The starting design is a 67-residue minibinder with three helices, and the model cannot place it with any certainty on its target, a peptidase C39 domain-containing protein from Bacteroidales. Every structure and binding effect here is a model's presumably sensible estimate, not a measurement.

The target, possibly one domain of the full protein: MEEEVKQYLHIRYQWKGQPIIDADYLLDLYFRANYYPTDKLIDFLCYFYGYKITFPQSDVDFQVEKVLKDYPYKYLHPVLTKKLSVTSIVPFAEIYTGHMVLVSDENENIYGVYDDEILLYGRNYNKLMNLLYRNEDKGKLSY

The starting binder: PVDFSLFEGDGSNVEAAFELIRRYSRHSAELFREAIEEALAAGDPAELRRRQEGHARALRRLVAKNQ

Here is the predicted structure of the unmutated complex.
């Protein structure tokens, strides 16, 4: 993650640059919702859990409980695993004031999902924050 | 020594896997048992495998934390 993004988070949100929640707490939330995140996703979320961030040209909301309530496993997972030909999909954040959900697969690919469109955000969760900060163009997936 | 092979197969190892997890966290063991029993009752092998793999990953984290 770029120093400019870290500085923005530190100054504006008092972001600590270290884990702020126990991974076991996040795993409990996800397992109760029938989602089974990878270790890299959990480690990333430990740094950002509960933050609602407004970047210069985007926003991201890491209120995991709200994400899991908005996107129940039975309505999200079967649709996306079929569309993307993957075995696991885990929602972890909302962007554009809740109009898009960020999800990750078992290979740690990151997608943005709204309506019938899926955007590819890459594979590195820390680079995701750089992309959101600058609001860079994403690849649209044909599915 | 921790035997992660207990998180493979048809769920016949659920009791042994439960006891293994319980050595590190009773709460995690109870979540595991509930999740596996639900998948077995549904008769869904792909779901069973997904749940076993998820709980195996969580156990690896607990084991590393206790080294």
């Amino acid at each position: 993650m770029e120093e400019e993004v870290k500085q923005y988070l530190h100054i504006r949100y008092q972001w600590k640059g270290q884990p702020i929640i126990d991974a076991d707490y996040l795993l409990d939330l996800y397992f109760r919702a029938n989602y089974y995140p990878t270790d890299k996703l959990i480690d990333f979320l430990c740094y950002f859990y509960g933050y609602k961030i407004t970047f210069p040209q985007s926003d991201v909301d890491f209120q995991v409980e709200k994400v899991l309530k908005d996107y129940p496993y039975k309505y999200l997972h079967p649709v996306l695993t079929k569309k993307l030909s993957v075995t696991s999909i885990v929602p972890f954040a909302e962007i554009y004031t809740g109009h898009m959900v960020l999800v990750s697969d078992e290979n740690e690919n990151i997608y943005g999902v709204y309506d019938d469109e899926i955007l590819l955000y890459g594979r590195n969760y820390n680079k995701l924050m750089n992309l959101l900060y600058r609001n860079e163009d994403k690849g649209k997936l044909s599915y | 020594p921790v035997d992660f092979s207990l998180f493979e197969g048809d769920g016949s190892n659920v009791e042994a896997a439960f006891e293994l997890i319980r050595r590190y966290s009773r709460h995690s063991a109870e979540l595991f048992r509930e999740a596996i029993e639900e998948a077995l009752a549904a008769g869904d092998p792909a779901e069973l495998r997904r749940r076993q793999e998820g709980h195996a990953r969580a156990l690896r984290r607990l084991v590393a934390k206790n080294q």

Each mutant is built from and compared with the parent sequence, meaning the best design so far.

Problem: Binder His55 lies on helix 3, with no reliable contacts to go on. Is His55→Phe predicted to weaken or strengthen binding?

Solution: It weakens predicted binding. Neither version docks convincingly, so there is no structural explanation.

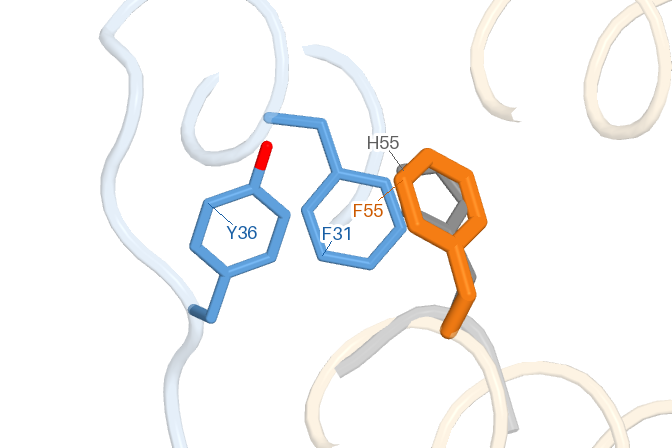
His55→Phe, with the old side chain in gray, the new one in orange, and target Phe31 and Tyr36 in blue. Each close-up shows one of several predicted models, with close polar atoms joined by dashes; the discussion ignores those that don't recur across predictions.

Problem: Binder Arg61, also on helix 3, has no established partner either. Is Arg61→Trp a neutral change for predicted binding?

Solution: Yes, roughly neutral. The placement remains uncertain, and arginine stays.

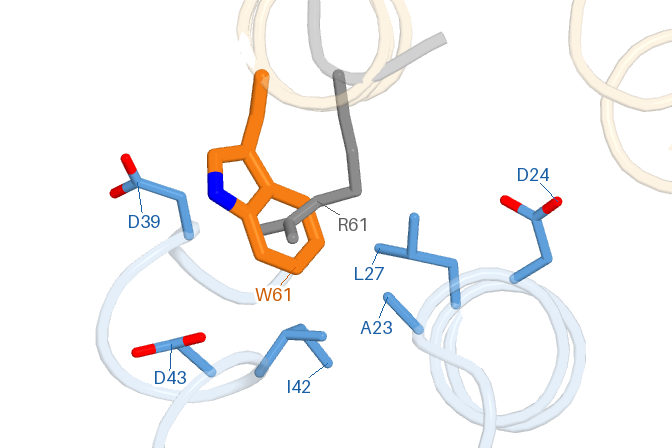
Arg61→Trp beside target Asp24, Leu27, Asp39 and Asp43.

Problem: Binder Val14 sits on helix 1, its contacts likewise unknown. Would you expect Val14→Ala to destabilise the complex?

Solution: No, the complex is likely stabilised, and Ala14 enters the parent sequence. The binder now has a definite placement, although Ala14 makes no lasting contact with the target. The effect may be indirect, with a smaller side chain letting the helices settle differently.

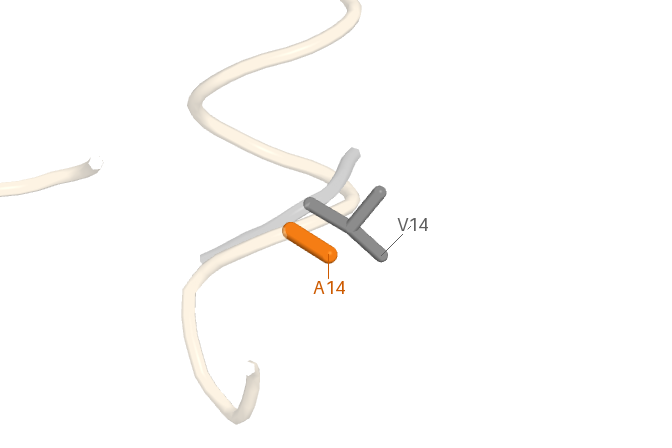
Val14→Ala, with no target residue close enough to show.

Problem: On helix 3, binder Arg50 lies against target Tyr36, Tyr73 and His77, and hydrogen-bonds to Tyr73 and the Asn34 backbone. Does Arg50→Phe make this a weaker binder in the model?

Solution: Yes, predicted binding is far weaker, and the docking becomes unreliable. A phenyl ring could rest against aromatic neighbours but cannot donate arginine's hydrogen bonds, which this site probably needs.

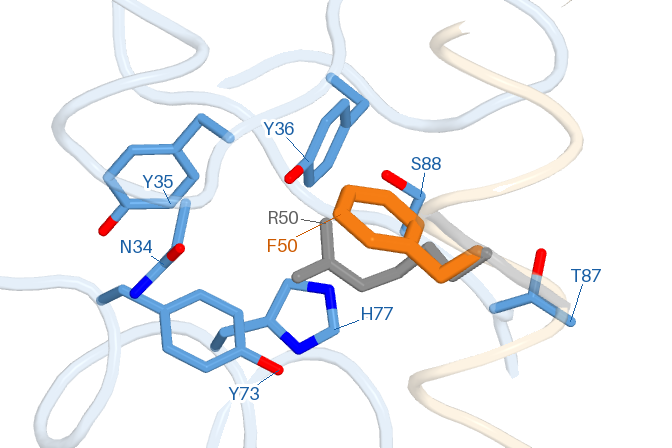
Arg50→Phe laid onto the parent's pose, with target Asn34, Tyr36, Tyr73 and His77.

Problem: Next door, binder Arg51 rests against target Tyr36. Should Arg51→Val weaken or strengthen modelled binding?

Solution: It weakens it, and the model loses track of where the binder sits. Short, branched valine probably cannot reach across the tyrosine ring, and it is less comfortable in a helix.

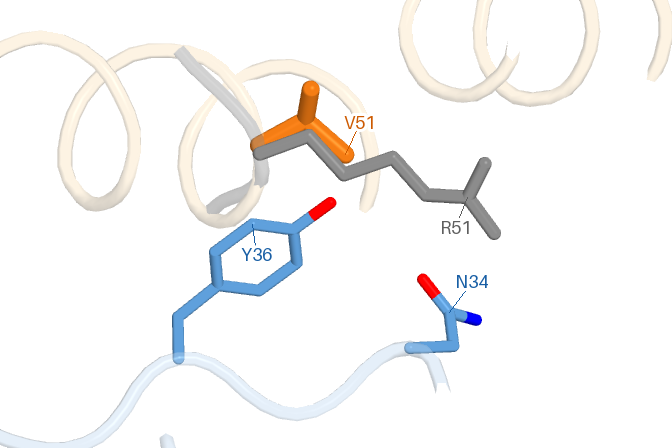
Arg51→Val beside target Asn34 and Tyr36.

Problem: Binder Glu47, on helix 3, hydrogen-bonds to target Tyr73. Is Glu47→Tyr neutral as far as predicted binding goes?

Solution: No, it is predicted to be highly detrimental, leaving no dependable placement. A carboxylate is a good acceptor for a tyrosine hydroxyl, and a bulky ring presumably cannot reproduce that geometry.

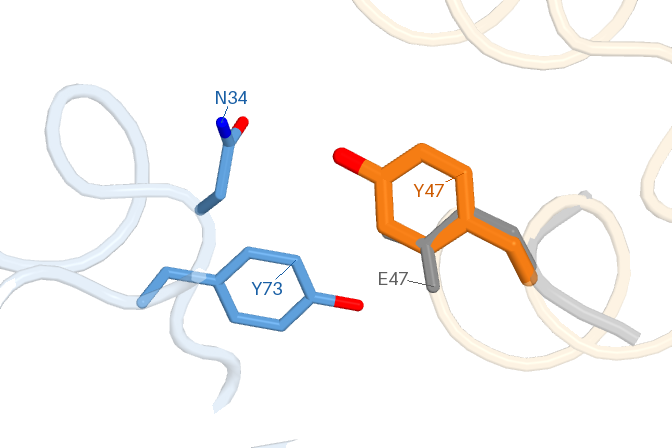
Glu47→Tyr laid onto the parent's pose, with target Asn34 and Tyr73.

Problem: In the docked parent sequence, binder Arg61 forms salt bridges with target Asp39 and Asp43. Would you expect Arg61→Lys to destabilise the complex?

Solution: Yes, the complex is likely much less stable, and its arrangement becomes uncertain. Lysine keeps the positive charge, so charge alone seems insufficient. Arginine's broad guanidinium group can probably span both aspartates in a way that a single amino group cannot.

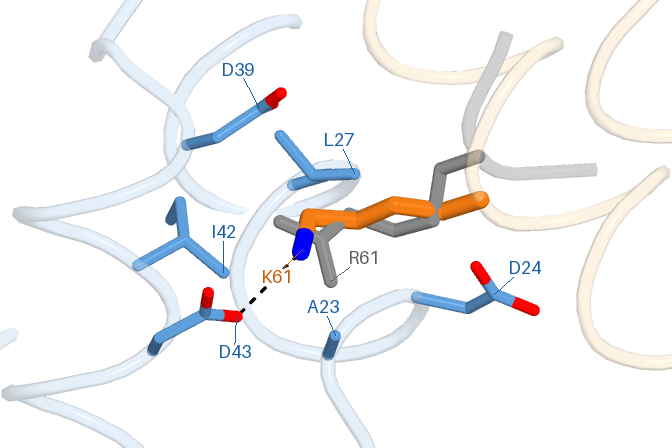
Arg61→Lys beside target Asp39, Ile42 and Asp43.

Problem: On helix 2, binder His27 hydrogen-bonds to target Asp28. Is His27→Asp expected to make a weaker binder?

Solution: No, the prediction is a stronger one, and Asp27 is carried forward. The hydrogen bond disappears and no stable contact replaces it, so the contacts do not explain the gain.

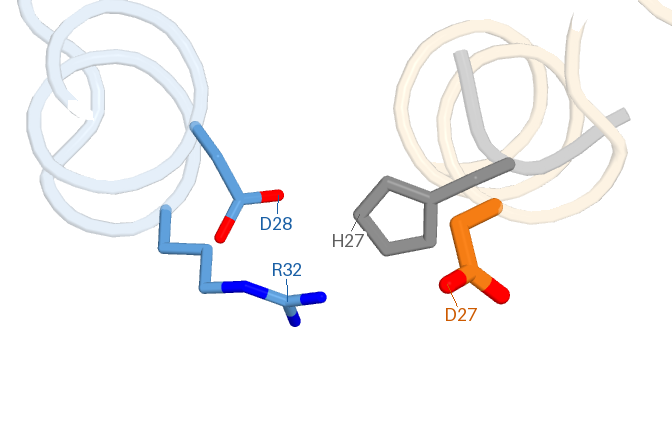
His27→Asp beside target Asp28 and Arg32.

Problem: Binder Ser28, also on helix 2, has no consistent contact with the target. Does Ser28→Trp weaken or strengthen predicted binding?

Solution: It strengthens predicted binding, and Trp28 joins the parent sequence. The indole lies against target Asp24, Leu27 and Phe31 and hydrogen-bonds to Asp28. It probably covers surface that serine could not reach while offering its ring NH to the acid. That apparently outweighs binder Arg61 losing contact with target Ala23 and its hydrogen bond to the Asp39 backbone.

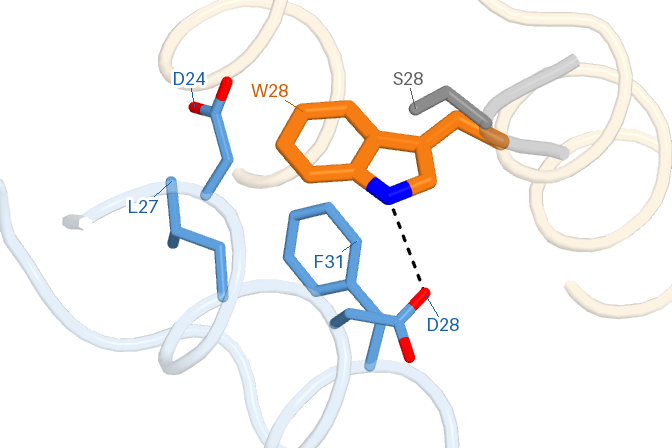
Ser28→Trp beside target Asp24, Leu27, Asp28 and Phe31.

Problem: Binder His55 now sits against target Phe31 and Tyr36. Is His55→Phe a neutral change in this setting?

Solution: No, it is predicted to be beneficial, and Phe55 is kept. It meets the same target rings, which probably prefer a nonpolar aromatic partner to histidine. This very substitution hurt the starting design, suggesting that it pays only once the binder is positioned to use it.

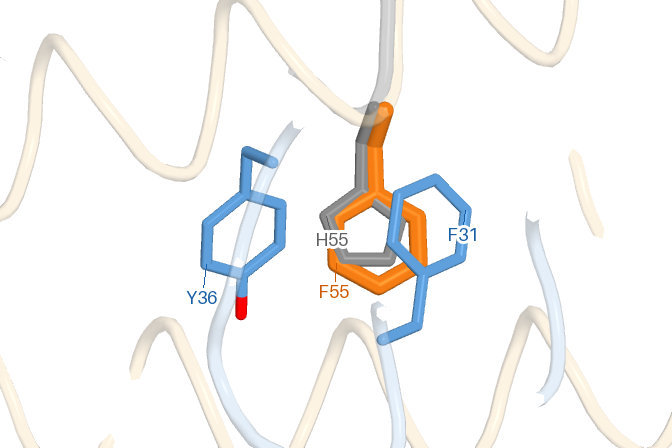
His55→Phe beside target Phe31 and Tyr36.

Problem: Binder Phe4 is in a loop and has no regular partner on the target. Would you expect Phe4→Tyr to destabilise the complex?

Solution: No, stability likely stays about the same. The added hydroxyl finds nothing to hold on the target, and the parent sequence keeps Phe4.

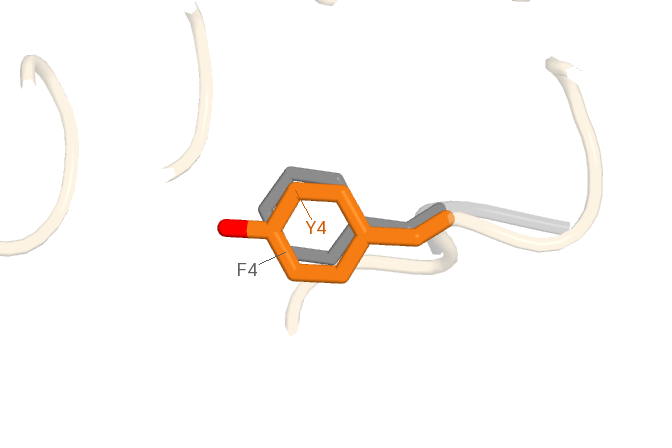
Phe4→Tyr, with no target residue near enough to draw.

Problem: Binder Phe55 touches target Phe31 and Tyr36. Does Phe55→Leu make a weaker binder in the model?

Solution: Yes, it is predicted to be weaker. Leucine holds neither ring, and binder Trp28 loses contact with target Asp24, although binder Asp27 gains a salt bridge to target Arg32. Being hydrophobic seems insufficient here without the reach and flat face of a ring.

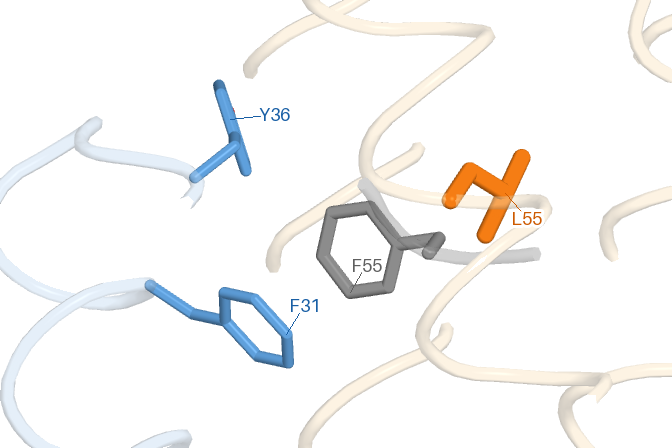
Phe55→Leu beside target Phe31 and Tyr36.

Problem: Along helix 3, binder Arg51 touches target Tyr36, and binder Phe55 touches target Phe31 and Tyr36. Binder Arg61 bridges target Asp39 and Asp43 and again reaches the Asp39 backbone, while binder Lys65 pairs with target Asp22 and Asp24. Do Arg51→Asn, Phe55→Met, Arg61→His and Lys65→Arg together weaken or strengthen predicted binding?

Solution: They weaken it in the model, and none is kept. Asn51 touches and hydrogen-bonds to target Tyr36, Met55 has no lasting contact, His61 turns to target Asp24 and Leu27, and Arg65 pairs with target Asp24.

Elsewhere, binder Phe32 meets target Phe31 and Tyr36, binder Trp28 leaves target Asp24, and binder Arg50 trades target His77 and Ser88 for a hydrogen bond to Asn34. Losing the Phe55 ring and the Arg61 salt bridges plausibly matters, but this mutant cannot assign blame.

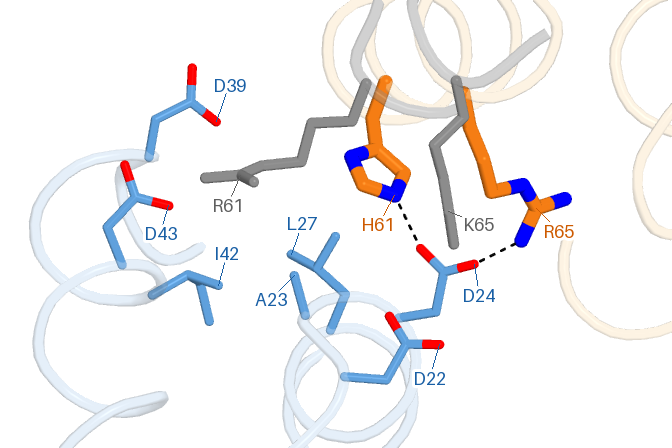
Arg61→His and Lys65→Arg beside target Asp22, Asp24, Leu27, Asp39 and Asp43.

Problem: Binder Ala58, on helix 3, touches target Phe31. Is Ala58→Leu neutral for computed binding?

Solution: Yes, about neutral, so alanine stays. Leucine touches the same ring amid some reshuffling. Binder Arg50 gains a hydrogen bond to target Asn34, binder Arg57 loses one to the target's Pro37 backbone, and binder Trp28 leaves target Asp24 and swaps its Asp28 hydrogen bond for simple contact. The gains and losses may cancel.

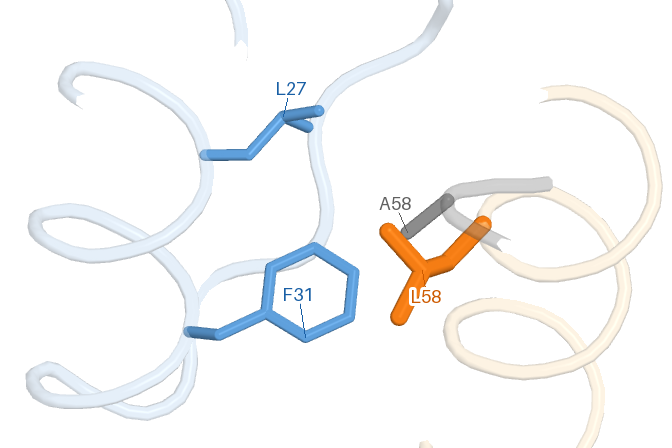
Ala58→Leu beside target Leu27 and Phe31.

Problem: Binder Ala41, on helix 2, makes no sustained target contact. Would you expect Ala41→Glu to destabilise the complex?

Solution: No, predicted stability is essentially unchanged, and the substitution is not kept. Glutamate does not engage the target either, and presumably faces solvent.

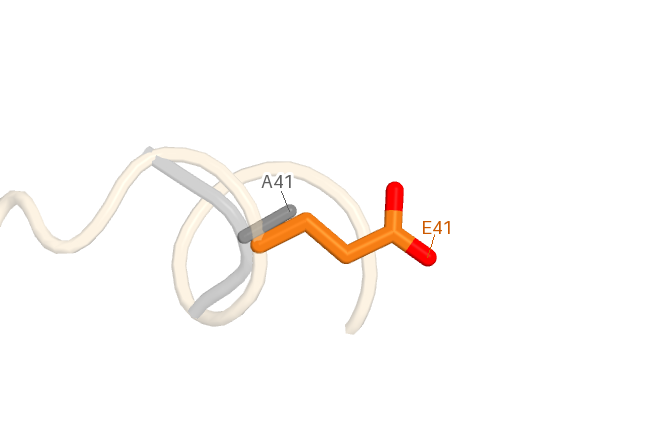
Ala41→Glu, with no target residue within drawing range.

Problem: Binder Phe18 on helix 1 and Arg49 on helix 3 have no firm target contacts. Binder Asp27 grazes target Arg32, and binder Lys65 pairs with target Asp22 and Asp24. Do Phe18→Tyr, Asp27→His, Arg49→Lys and Lys65→Arg together make a weaker binder in the model?

Solution: No, a stronger one is predicted, and all four enter the parent sequence. Tyr18 and Lys49 do not engage the target, His27 recovers its hydrogen bond to target Asp28, and Arg65 bridges to target Asp24 alone. Binder Leu31 now meets target Phe31, binder Arg50 adds a hydrogen bond to target Asn34, and binder Trp28 rests against target Asp28 instead of hydrogen-bonding to it.

No single substitution can take the credit, especially as removing His27 helped earlier.

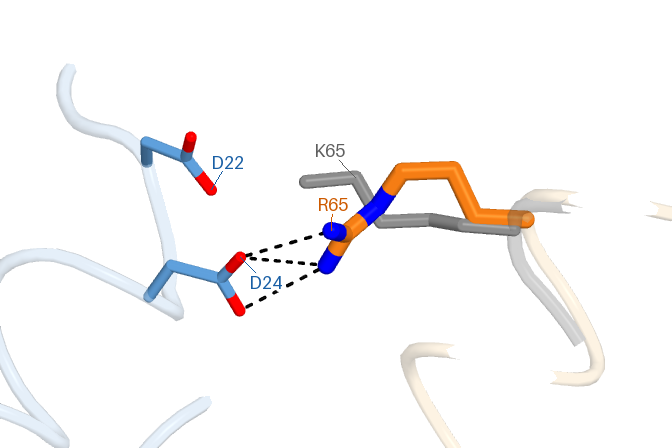
Lys65→Arg beside target Asp22 and Asp24.

Problem: Binder Arg61 holds target Asp39 and Asp43 through salt bridges and hydrogen-bonds to the Asp39 backbone. Does Arg61→Tyr weaken or strengthen modelled binding?

Solution: It greatly weakens predicted binding, and the binder no longer docks reliably. Uncharged tyrosine cannot form those salt bridges. Tryptophan was probably tolerated here earlier only because the starting design had no settled interface to lose.

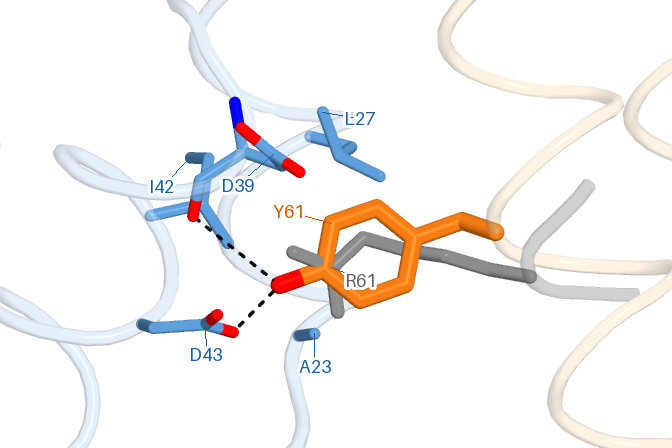
Arg61→Tyr beside target Leu27, Asp39, Ile42 and Asp43.

Problem: On helix 2, binder Leu31 leans on target Phe31. Is Leu31→Ala a neutral change for predicted binding?

Solution: No, the model finds it severely detrimental. Alanine loses the contact, and its lone methyl group probably leaves a gap in the hydrophobic cluster around the target's ring.

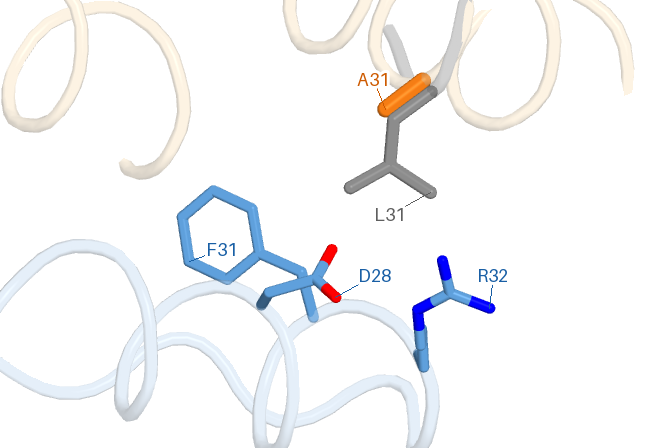
Leu31→Ala beside target Asp28, Phe31 and Arg32.

Problem: Near the end of helix 3, binder Arg65 forms a salt bridge with target Asp24. Would you expect Arg65→Pro to destabilise the complex?

Solution: Yes, the complex is likely destabilised by a wide margin. Proline keeps no stable target contact and, lacking a backbone NH, may also disrupt the helix. The two effects cannot be separated here.

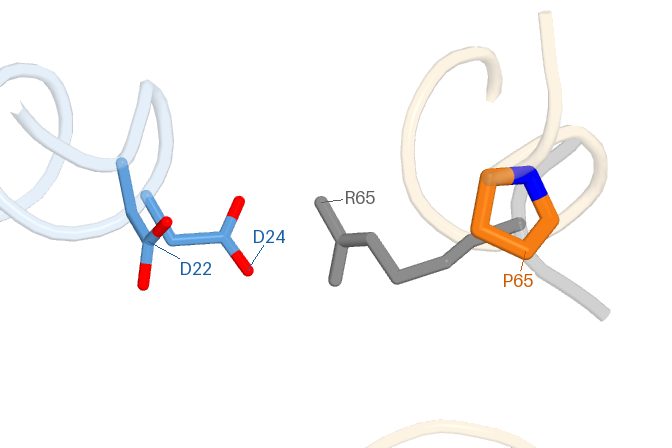
Arg65→Pro beside target Asp22 and Asp24.

The best design overall is the mutant that introduced Tyr18, Lys49 and Arg65 and restored His27, on top of Val14→Ala, Ser28→Trp and His55→Phe. It is predicted to bind far better than the start, and the model is confident of its interface.

Its sequence: PVDFSLFEGDGSNAEAAYELIRRYSRHWAELFREAIEEALAAGDPAELKRRQEGFARALRRLVARNQ

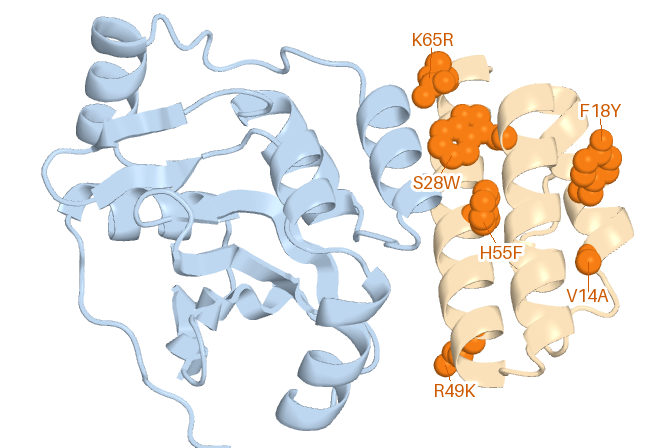
The whole final complex, with the target in pale blue, the binder in pale orange and side chains that differ from the start as orange spheres.

So what does this target want? The predictions favour a hydrophobic cluster around target Phe31 and its neighbours Leu27 and Tyr36. The binder supplies it with a large indole at position 28, leucine at 31 and a nonpolar aromatic ring at 55, while either alanine or leucine serves at 58.

Around that cluster, they favour specific polar partners. Binder Glu47, Arg50 and Arg51 engage the target patch formed by Asn34, Tyr36 and Tyr73, and binder Arg57, which was never varied, hydrogen-bonds to the target backbone at Tyr36 and Pro37. Target Asp39 and Asp43 are best served by arginine at binder position 61, and target Asp24 by a positive side chain at 65. Away from the interface, alanine is favoured at binder position 14, while the evidence at 27 is mixed.

The predictions argue against aromatic rings in place of binder Glu47, Arg50 or Arg61, shorter side chains at 31 or 51, losing the ring at 55, and proline at 65. They also warn against treating lysine as interchangeable with arginine at 61.